# Substitutions in a minibinder against a Nocardia MarR-type protein

The target is an HTH marR-type domain-containing protein from Nocardia.

Target sequence: MSTIVGGFATLHGALRAAERSWLRHLDAALCARQLSADQWAMLSKLSDQVGVTMSELAARAQLPPSSATRHADALAERGLIFRIAAEDDRRRILIGLTKRGTELVESVRCEESRAEEELRKRIGARSHAELLRLLEMVTDVPVAD

Starting binder sequence: MSERFRRRLRRARLIIRALERQYPRDPEMRRLVEELERIIERAEADGDPEAFREDIYEFFDELHDARERRRR

Folding the sequences together gives this model.
Amino acid sequence: MSTIVGGFATLHGALRAAERSWLRHLDAALCARQLSADQWAMLSKLSDQVGVTMSELAARAQLPPSSATRHADALAERGLIFRIAAEDDRRRILIGLTKRGTELVESVRCEESRAEEELRKRIGARSHAELLRLLEMVTDVPVAD
Amino acid sequence: MSERFRRRLRRARLIIRALERQYPRDPEMRRLVEELERIIERAEADGDPEAFREDIYEFFDELHDARERRRR
Repeated sequence: MSTIVGGFATLHGALRAAERSWLRHLDAALCARQLSADQWAMLSKLSDQVGVTMSELAARAQLPPSSATRHADALAERGLIFRIAAEDDRRRILIGLTKRGTELVESVRCEESRAEEELRKRIGARSHAELLRLLEMVTDVPVAD
Repeated sequence: MSERFRRRLRRARLIIRALERQYPRDPEMRRLVEELERIIERAEADGDPEAFREDIYEFFDELHDARERRRR
């Protein structure tokens, strides 16, 4: 049994360090694609959706409505989302991903998948699965299928 | 058919109505409306959420291109 050379005395410290390391991977992928974290939050919530109202998207992305509108303007200018005013309520805007938007979302997720696979190779598939299971128990949040 | 899937179909129908209102005499947009109608009909018949999702992404790409041609 190898001795762990100390860096983590508590779960909180270990989680904080791991998250910061993981976020550097995400931040690099977003920067390479000229996306802010708020824009990513919006794009990622549009995945697997047809048309989402602006109010629903803002809520899902946890953004104030004015911030969501500004980001939607920028994303539409880049051709990453499509917007159209709903006929039955002129104030309701429906938003969906374009093909370019879908490809961009998938490319970020591909980078995340590579990082996940590298972790699995480094610690082993059994250890990886057990780590996720234990983290679920700590957060009291079910693992999504 | 799940409620989530039914909601997606209802929203696709809202997009049809929006396009018909905003582009009432545009032949290319009329063709796109007809295409979306066919996508919805297939989805209702098949009940296949993944096939519907793939069709919708392709449709949105076509719609985006059509709108870009009108802006340029």

All structures and binding effects here are model predictions, and experiments might show something different.

## The binder's first and third helices

The first step pairs Ala18Ser in helix 1 with Arg53Glu in helix 3, and it lowers predicted affinity. Neither the starting binder nor the variant settles reliably on the target, so there are no contacts to explain the loss. The starting sequence remains the current lead.

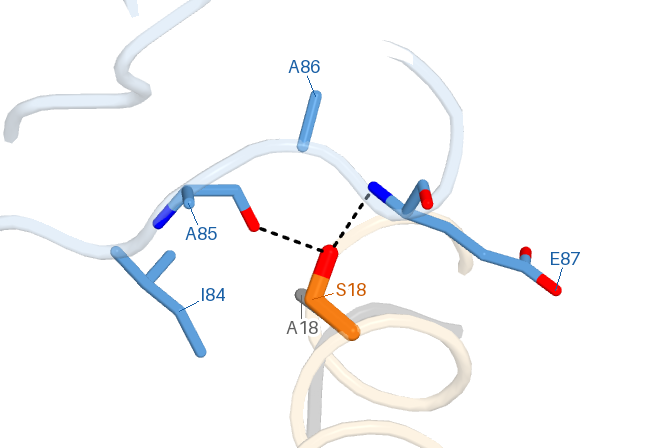
Binder Ala18Ser near target Ile84, Ala85, Ala86 and Glu87, with the old side chain gray, the new one orange and target residues blue. The close-ups each come from a single predicted structure, whose polar contacts are dashed; the text goes by what most predictions agree on, which may be fewer bonds.

With Phe52Lys and Leu63Ile, both in helix 3, modelled binding deteriorates. One puts a charge in place of an aromatic ring, and the other adds a β-branch, which helices tolerate less well. Either could be costly, but the placement is still uncertain, and both are dropped.

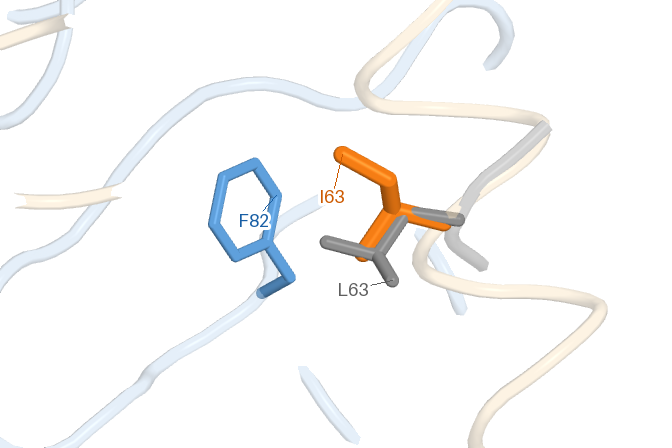
Binder Leu63Ile near target Phe82.

For Tyr57Thr, also in helix 3, the prediction is no real difference. Exchanging a large ring for a short polar side chain leaves the binder without a defined position, and tyrosine stays.

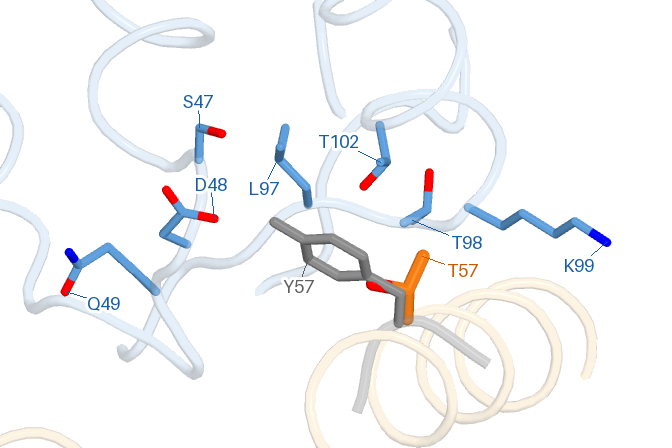
Binder Tyr57Thr near target Leu97, Thr98, Lys99 and Thr102.

Phe60Met, about a turn further along, brings little change in computed engagement of the target. Methionine is more flexible but still large and hydrophobic. No dependable binding mode emerges, and it is not kept.

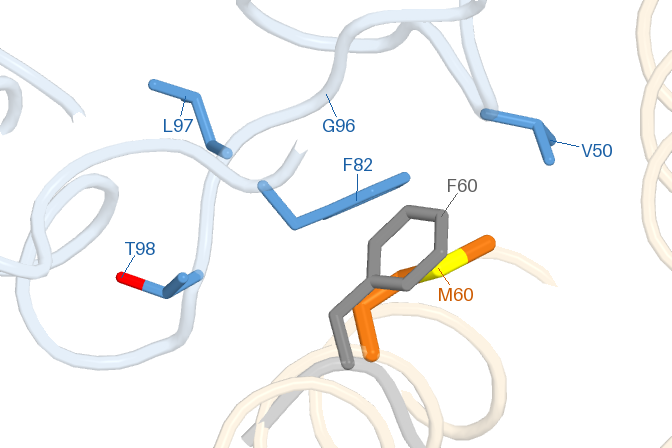
Binder Phe60Met near target Val50, Phe82 and Leu97.

Arg11Ala with Ala12Trp, in helix 1, makes the binder less sticky in the model. The pair removes a positive charge and adds a bulky ring next door. With no trustworthy complex and no separate test, I cannot divide the blame, and both are discarded.

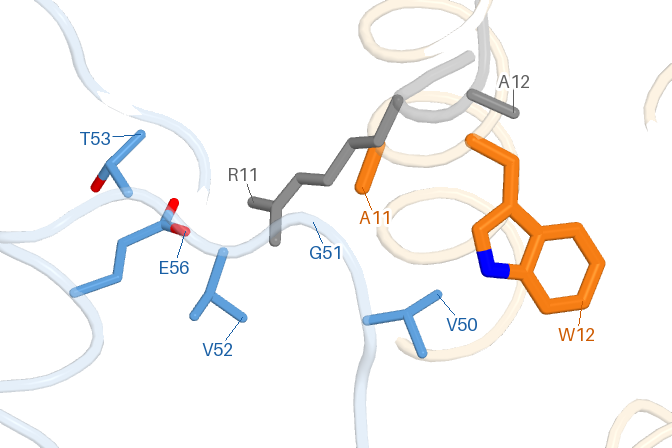
Binder Arg11Ala and Ala12Trp near target Val50, Gly51 and Glu56.

Tyr57Phe leaves predicted affinity about where it is. Only the hydroxyl goes, and the binder remains unplaced. Like the threonine, it is set aside, and neither says much about what position 57 would need in a formed interface.

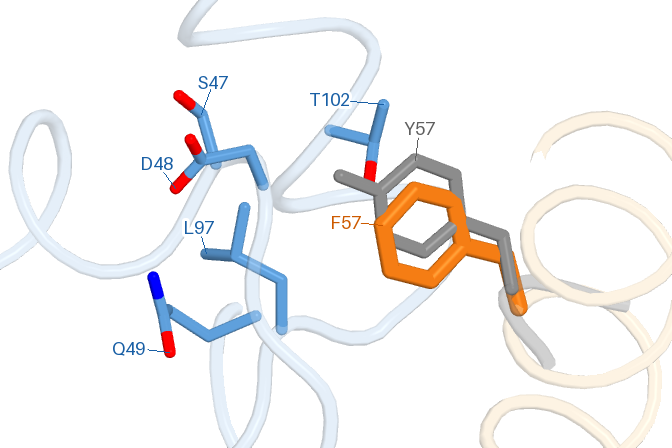
Binder Tyr57Phe near target Asp48, Gln49, Leu97 and Thr102.

With Glu58Arg and Phe60Tyr, modelled binding holds steady. Reversing a charge on helix 3 and adding a hydroxyl to the nearby ring still yields no convincing complex, so the current lead is unchanged.

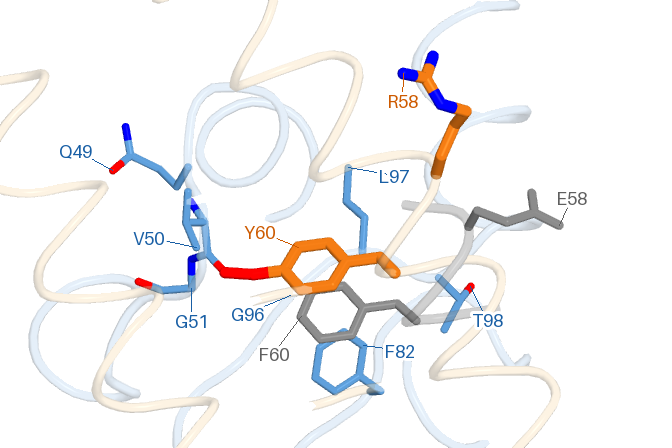
Binder Phe60Tyr and Glu58Arg near target Val50, Phe82, Leu97 and Thr98.

For Arg11Glu alone, the prediction is worse. This time the loss belongs to position 11, suggesting that a negative charge is unwelcome there, although no reliable contacts show why. Arginine is retained.

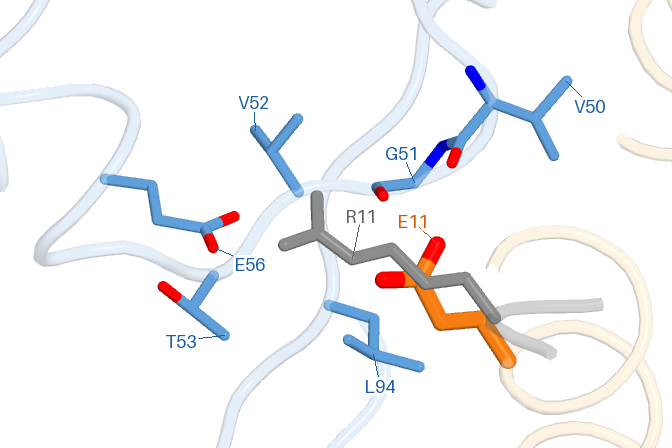
Binder Arg11Glu near target Val50, Gly51 and Glu56.

## The target's Ile84 strand and Val50 loop

Leu19Ile in helix 1, with Arg67Asn in helix 3, improves computed engagement, and the binder now takes up a well-defined position. Binder Ile19 packs against target Ile84, while binder Asn67 hydrogen-bonds to the backbone of target Arg83, on the same strand.

Both make chemical sense. Isoleucine offers a hydrophobic surface to another isoleucine, and a neutral amide can pair with exposed backbone without bringing a positive charge close to the target's arginine. Since they arrive together, neither can take sole credit. Both go into the current lead.

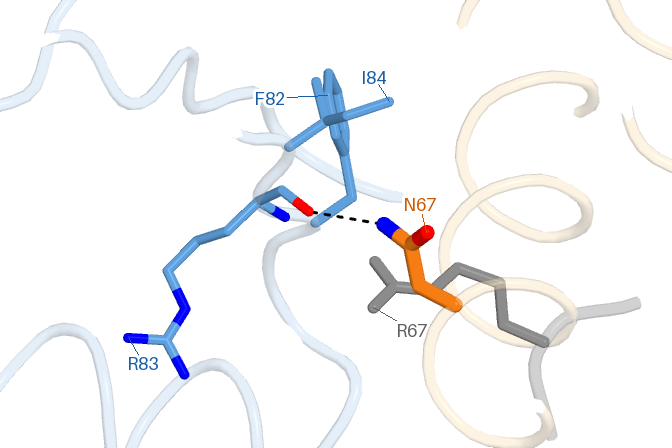
Binder Arg67Asn beside target Phe82, Arg83 and Ile84.

Ala12Phe makes the binder less sticky in the model. Binder Ala12 only grazes target Val50, and with phenylalanine there the complex loses its defined arrangement altogether. I infer that there is too little room for a ring, which would also fit the earlier loss with the pair containing Ala12Trp. Alanine stays.

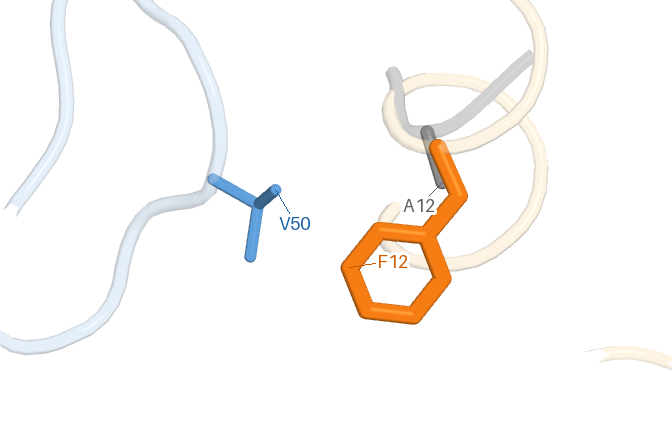
Binder Ala12Phe beside target Val50.

Arg11Gln keeps predicted affinity roughly unchanged. Binder Arg11 rests on target Val50, hydrogen-bonds to the Gly51 backbone and forms a salt bridge with Glu56, but it also lies near the like charge of target Arg60. Glutamine gives up both the attraction and the repulsion, keeps the other contacts, and adds hydrogen bonds to target Gln49 and the Val50 backbone.

Elsewhere, binder Ile15 shifts from target Val50 to Leu94, and binder Arg53 loses a salt bridge with target Asp48. Gains and losses seem to cancel, and the substitution is not adopted.

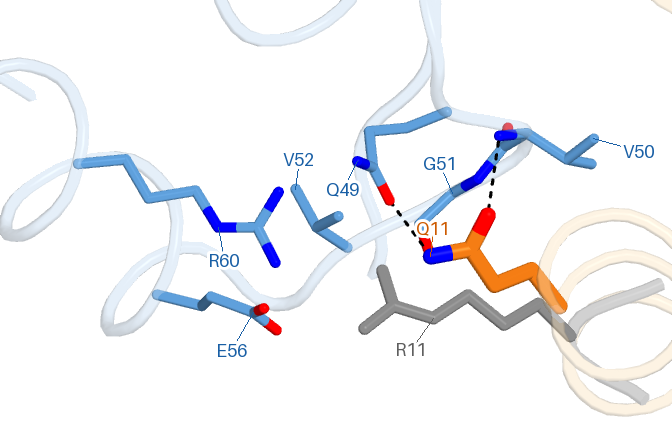
Binder Arg11Gln with target Gln49, Val50, Gly51, Glu56 and Arg60.

With Arg71Glu, in the binder's C-terminal tail, modelled binding stays about level. Arg71 sits near target Arg83, so reversing its charge might seem helpful, but the glutamate finds no lasting partner. Binder Tyr57 gains packing on target Leu97, while the Ile15 contact with target Val50 and the Arg53 bridge to target Asp48 lapse. The tail is probably too mobile for its charge to matter much, and the current lead stands.

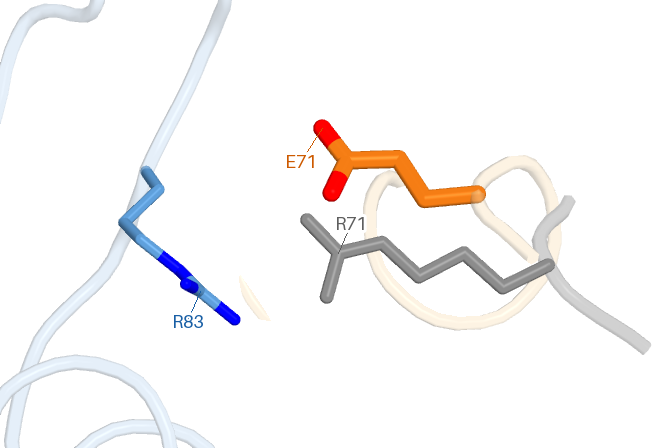
Binder Arg71Glu near target Arg83.

## The surface around target Phe82

For Phe60Ala, the prediction is better. Binder Phe60 lies against target Val50, Phe82 and Leu97, whereas alanine reaches only Phe82. The rest of the binder adjusts: Tyr23 gains packing on target Ile84, Ile15 moves from target Val50 to Gly51, Phe52 leaves target Val50, and Glu68 comes near the like charge of target Glu77.

The contacts alone do not explain the gain. My inference is that a large side chain here props the helices slightly away from their best fit. Methionine and tyrosine, which brought no gain, are also large, though they were tried before the binder had a defined position. Ala60 is carried forward.

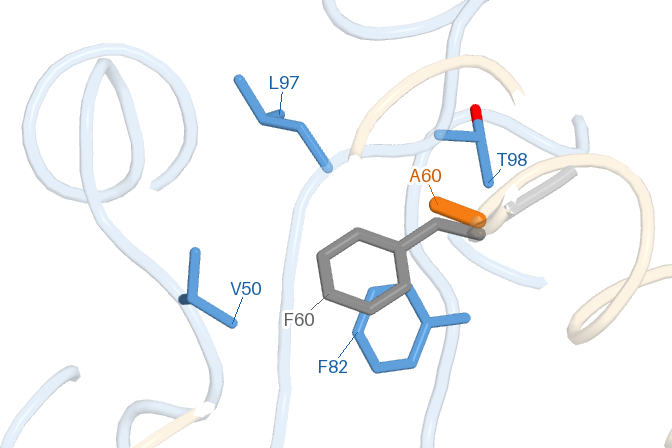
Binder Phe60Ala with target Val50, Phe82, Leu97 and Thr98.

His64Asn, a turn along helix 3, produces no appreciable change in computed engagement. Binder His64 packs against target Ala76, Gly79, Phe82 and Thr98 and hydrogen-bonds to the Ile81 backbone. Asparagine keeps that bond, adds one to the Ala76 backbone, and packs on Ile81 and Phe82.

Its neighbours cover some of the vacated surface, with binder Tyr57 and Ala60 reaching target Thr98 and binder Glu68 reaching target Ala76. Either polar side chain appears able to satisfy the backbone here, and histidine is retained.

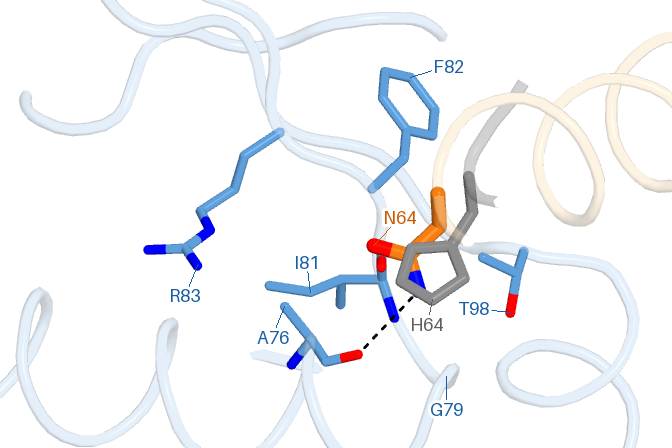
Binder His64Asn with target Ala76, Gly79, Ile81, Phe82 and Thr98.

## The Val50 loop and the helix beginning at target Lys99

Arg11Gln, now tried with Ala60 in place, makes the binder stickier in the model. As before, the salt bridge to target Glu56 and the repulsion from target Arg60 give way to hydrogen bonds with Gln49 and the Val50 backbone. Packing on Val50 and Gly51 persists, as does the Gly51 backbone bond, and binder Arg53 again loses target Asp48.

This time, however, binder Ile15 returns to target Val50 instead of leaving it, and binder Glu68 moves away from target Glu77. The two backgrounds differ only at position 60, so the value of glutamine apparently depends on how the binder is seated. Its neutral amide can donate hydrogen bonds to the loop, which the poorly performing glutamate could not. Gln11 joins the current lead.

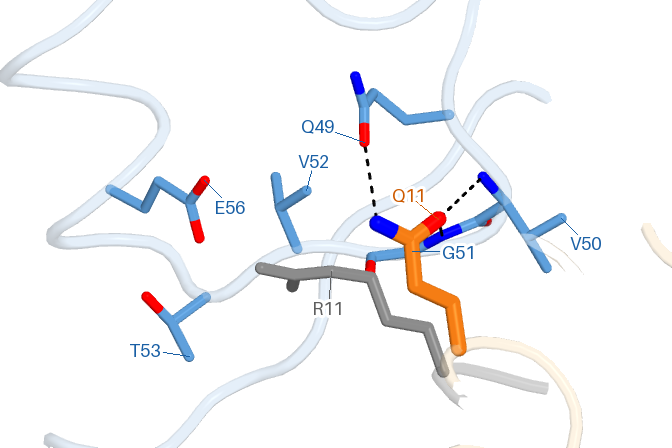
Binder Arg11Gln with target Gln49, Val50, Gly51 and Glu56.

Asp65Gln, in helix 3, leaves predicted affinity essentially the same. Neither side chain makes a persistent contact with the target. Binder Gln11 gains some packing on target Gln49, and binder Asp61 loses a hydrogen bond to the backbone of target Lys99. Position 65 looks peripheral, and aspartate stays.

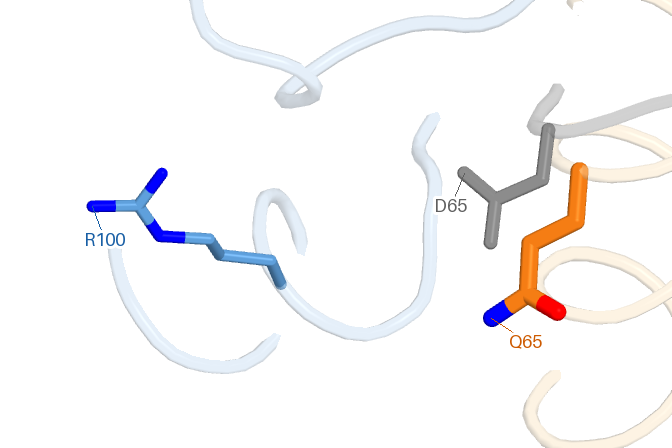
Binder Asp65Gln near target Arg100.

With Arg53Met, modelled binding improves. In the current lead, binder Arg53 forms a salt bridge with target Glu106. Methionine gives that up and packs against target Val50, while binder Tyr57 gains contact with target Leu97 and Thr98.

An exposed salt bridge often yields little once the cost of shedding water is paid, so covering more of the hydrophobic valine is plausibly the better trade. This reading is compatible with the early loss for the pair containing Arg53Glu, although that step did not isolate position 53. Methionine is kept.

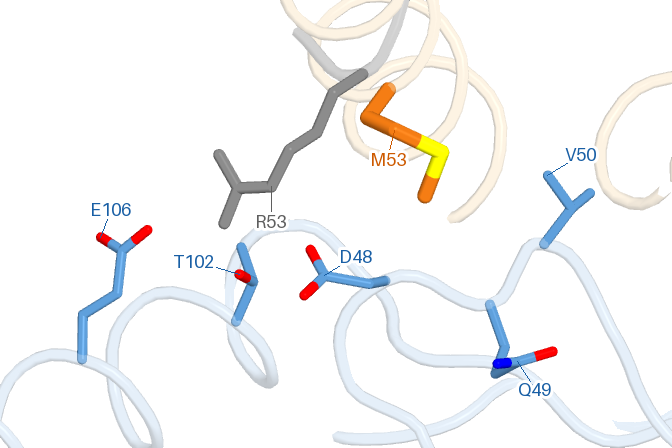
Binder Arg53Met with target Asp48, Val50, Thr102 and Glu106.

## What the target wants from a binder

The best design overall carries Arg11Gln, Leu19Ile, Arg53Met, Phe60Ala and Arg67Asn. It is predicted to bind far better than the starting sequence, through a well-defined interface.

Final binder sequence: MSERFRRRLRQARLIIRAIERQYPRDPEMRRLVEELERIIERAEADGDPEAFMEDIYEFADELHDANERRRR

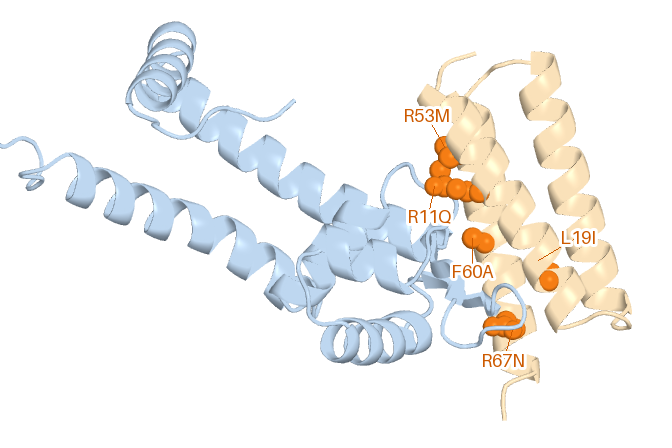
The final complex, with the target pale blue, the binder pale orange and the side chains that differ from the start as orange spheres.

The predictions favor hydrophobic cover for three target residues. Val50 is met by binder Ile15, Phe52, Met53 and Ile56; Phe82 by binder Ile15, Ala60, Leu63 and His64; and Ile84 by binder Ala18, Ile19, Gln22 and Tyr23. Within this core, position 53 does better with a flexible nonpolar side chain than with arginine, and position 60 does better with alanine than with phenylalanine.

Around the core, the models favor neutral polar side chains that hydrogen-bond to the target's backbone: glutamine at binder position 11 for Val50 and Gly51, histidine or asparagine at 64 for Ile81, and asparagine at 67 for Arg83, the last tested only alongside Ile19. Binder Tyr57 and Asp61 hold the target segment around Lys99, while binder Arg8 and Arg21 form salt bridges with target Asp48 and Glu87. These supporting contacts appear in the final model, but no substitution tested them in a well-placed binder.

The predictions argue against a bulky ring at binder position 12 or 60 and a negative charge at 11, and they show little to gain from the changes tried at 65 and 71. They favor a close overall fit above preserving any particular salt bridge, and a substitution that looks neutral can merit another try once that fit has changed.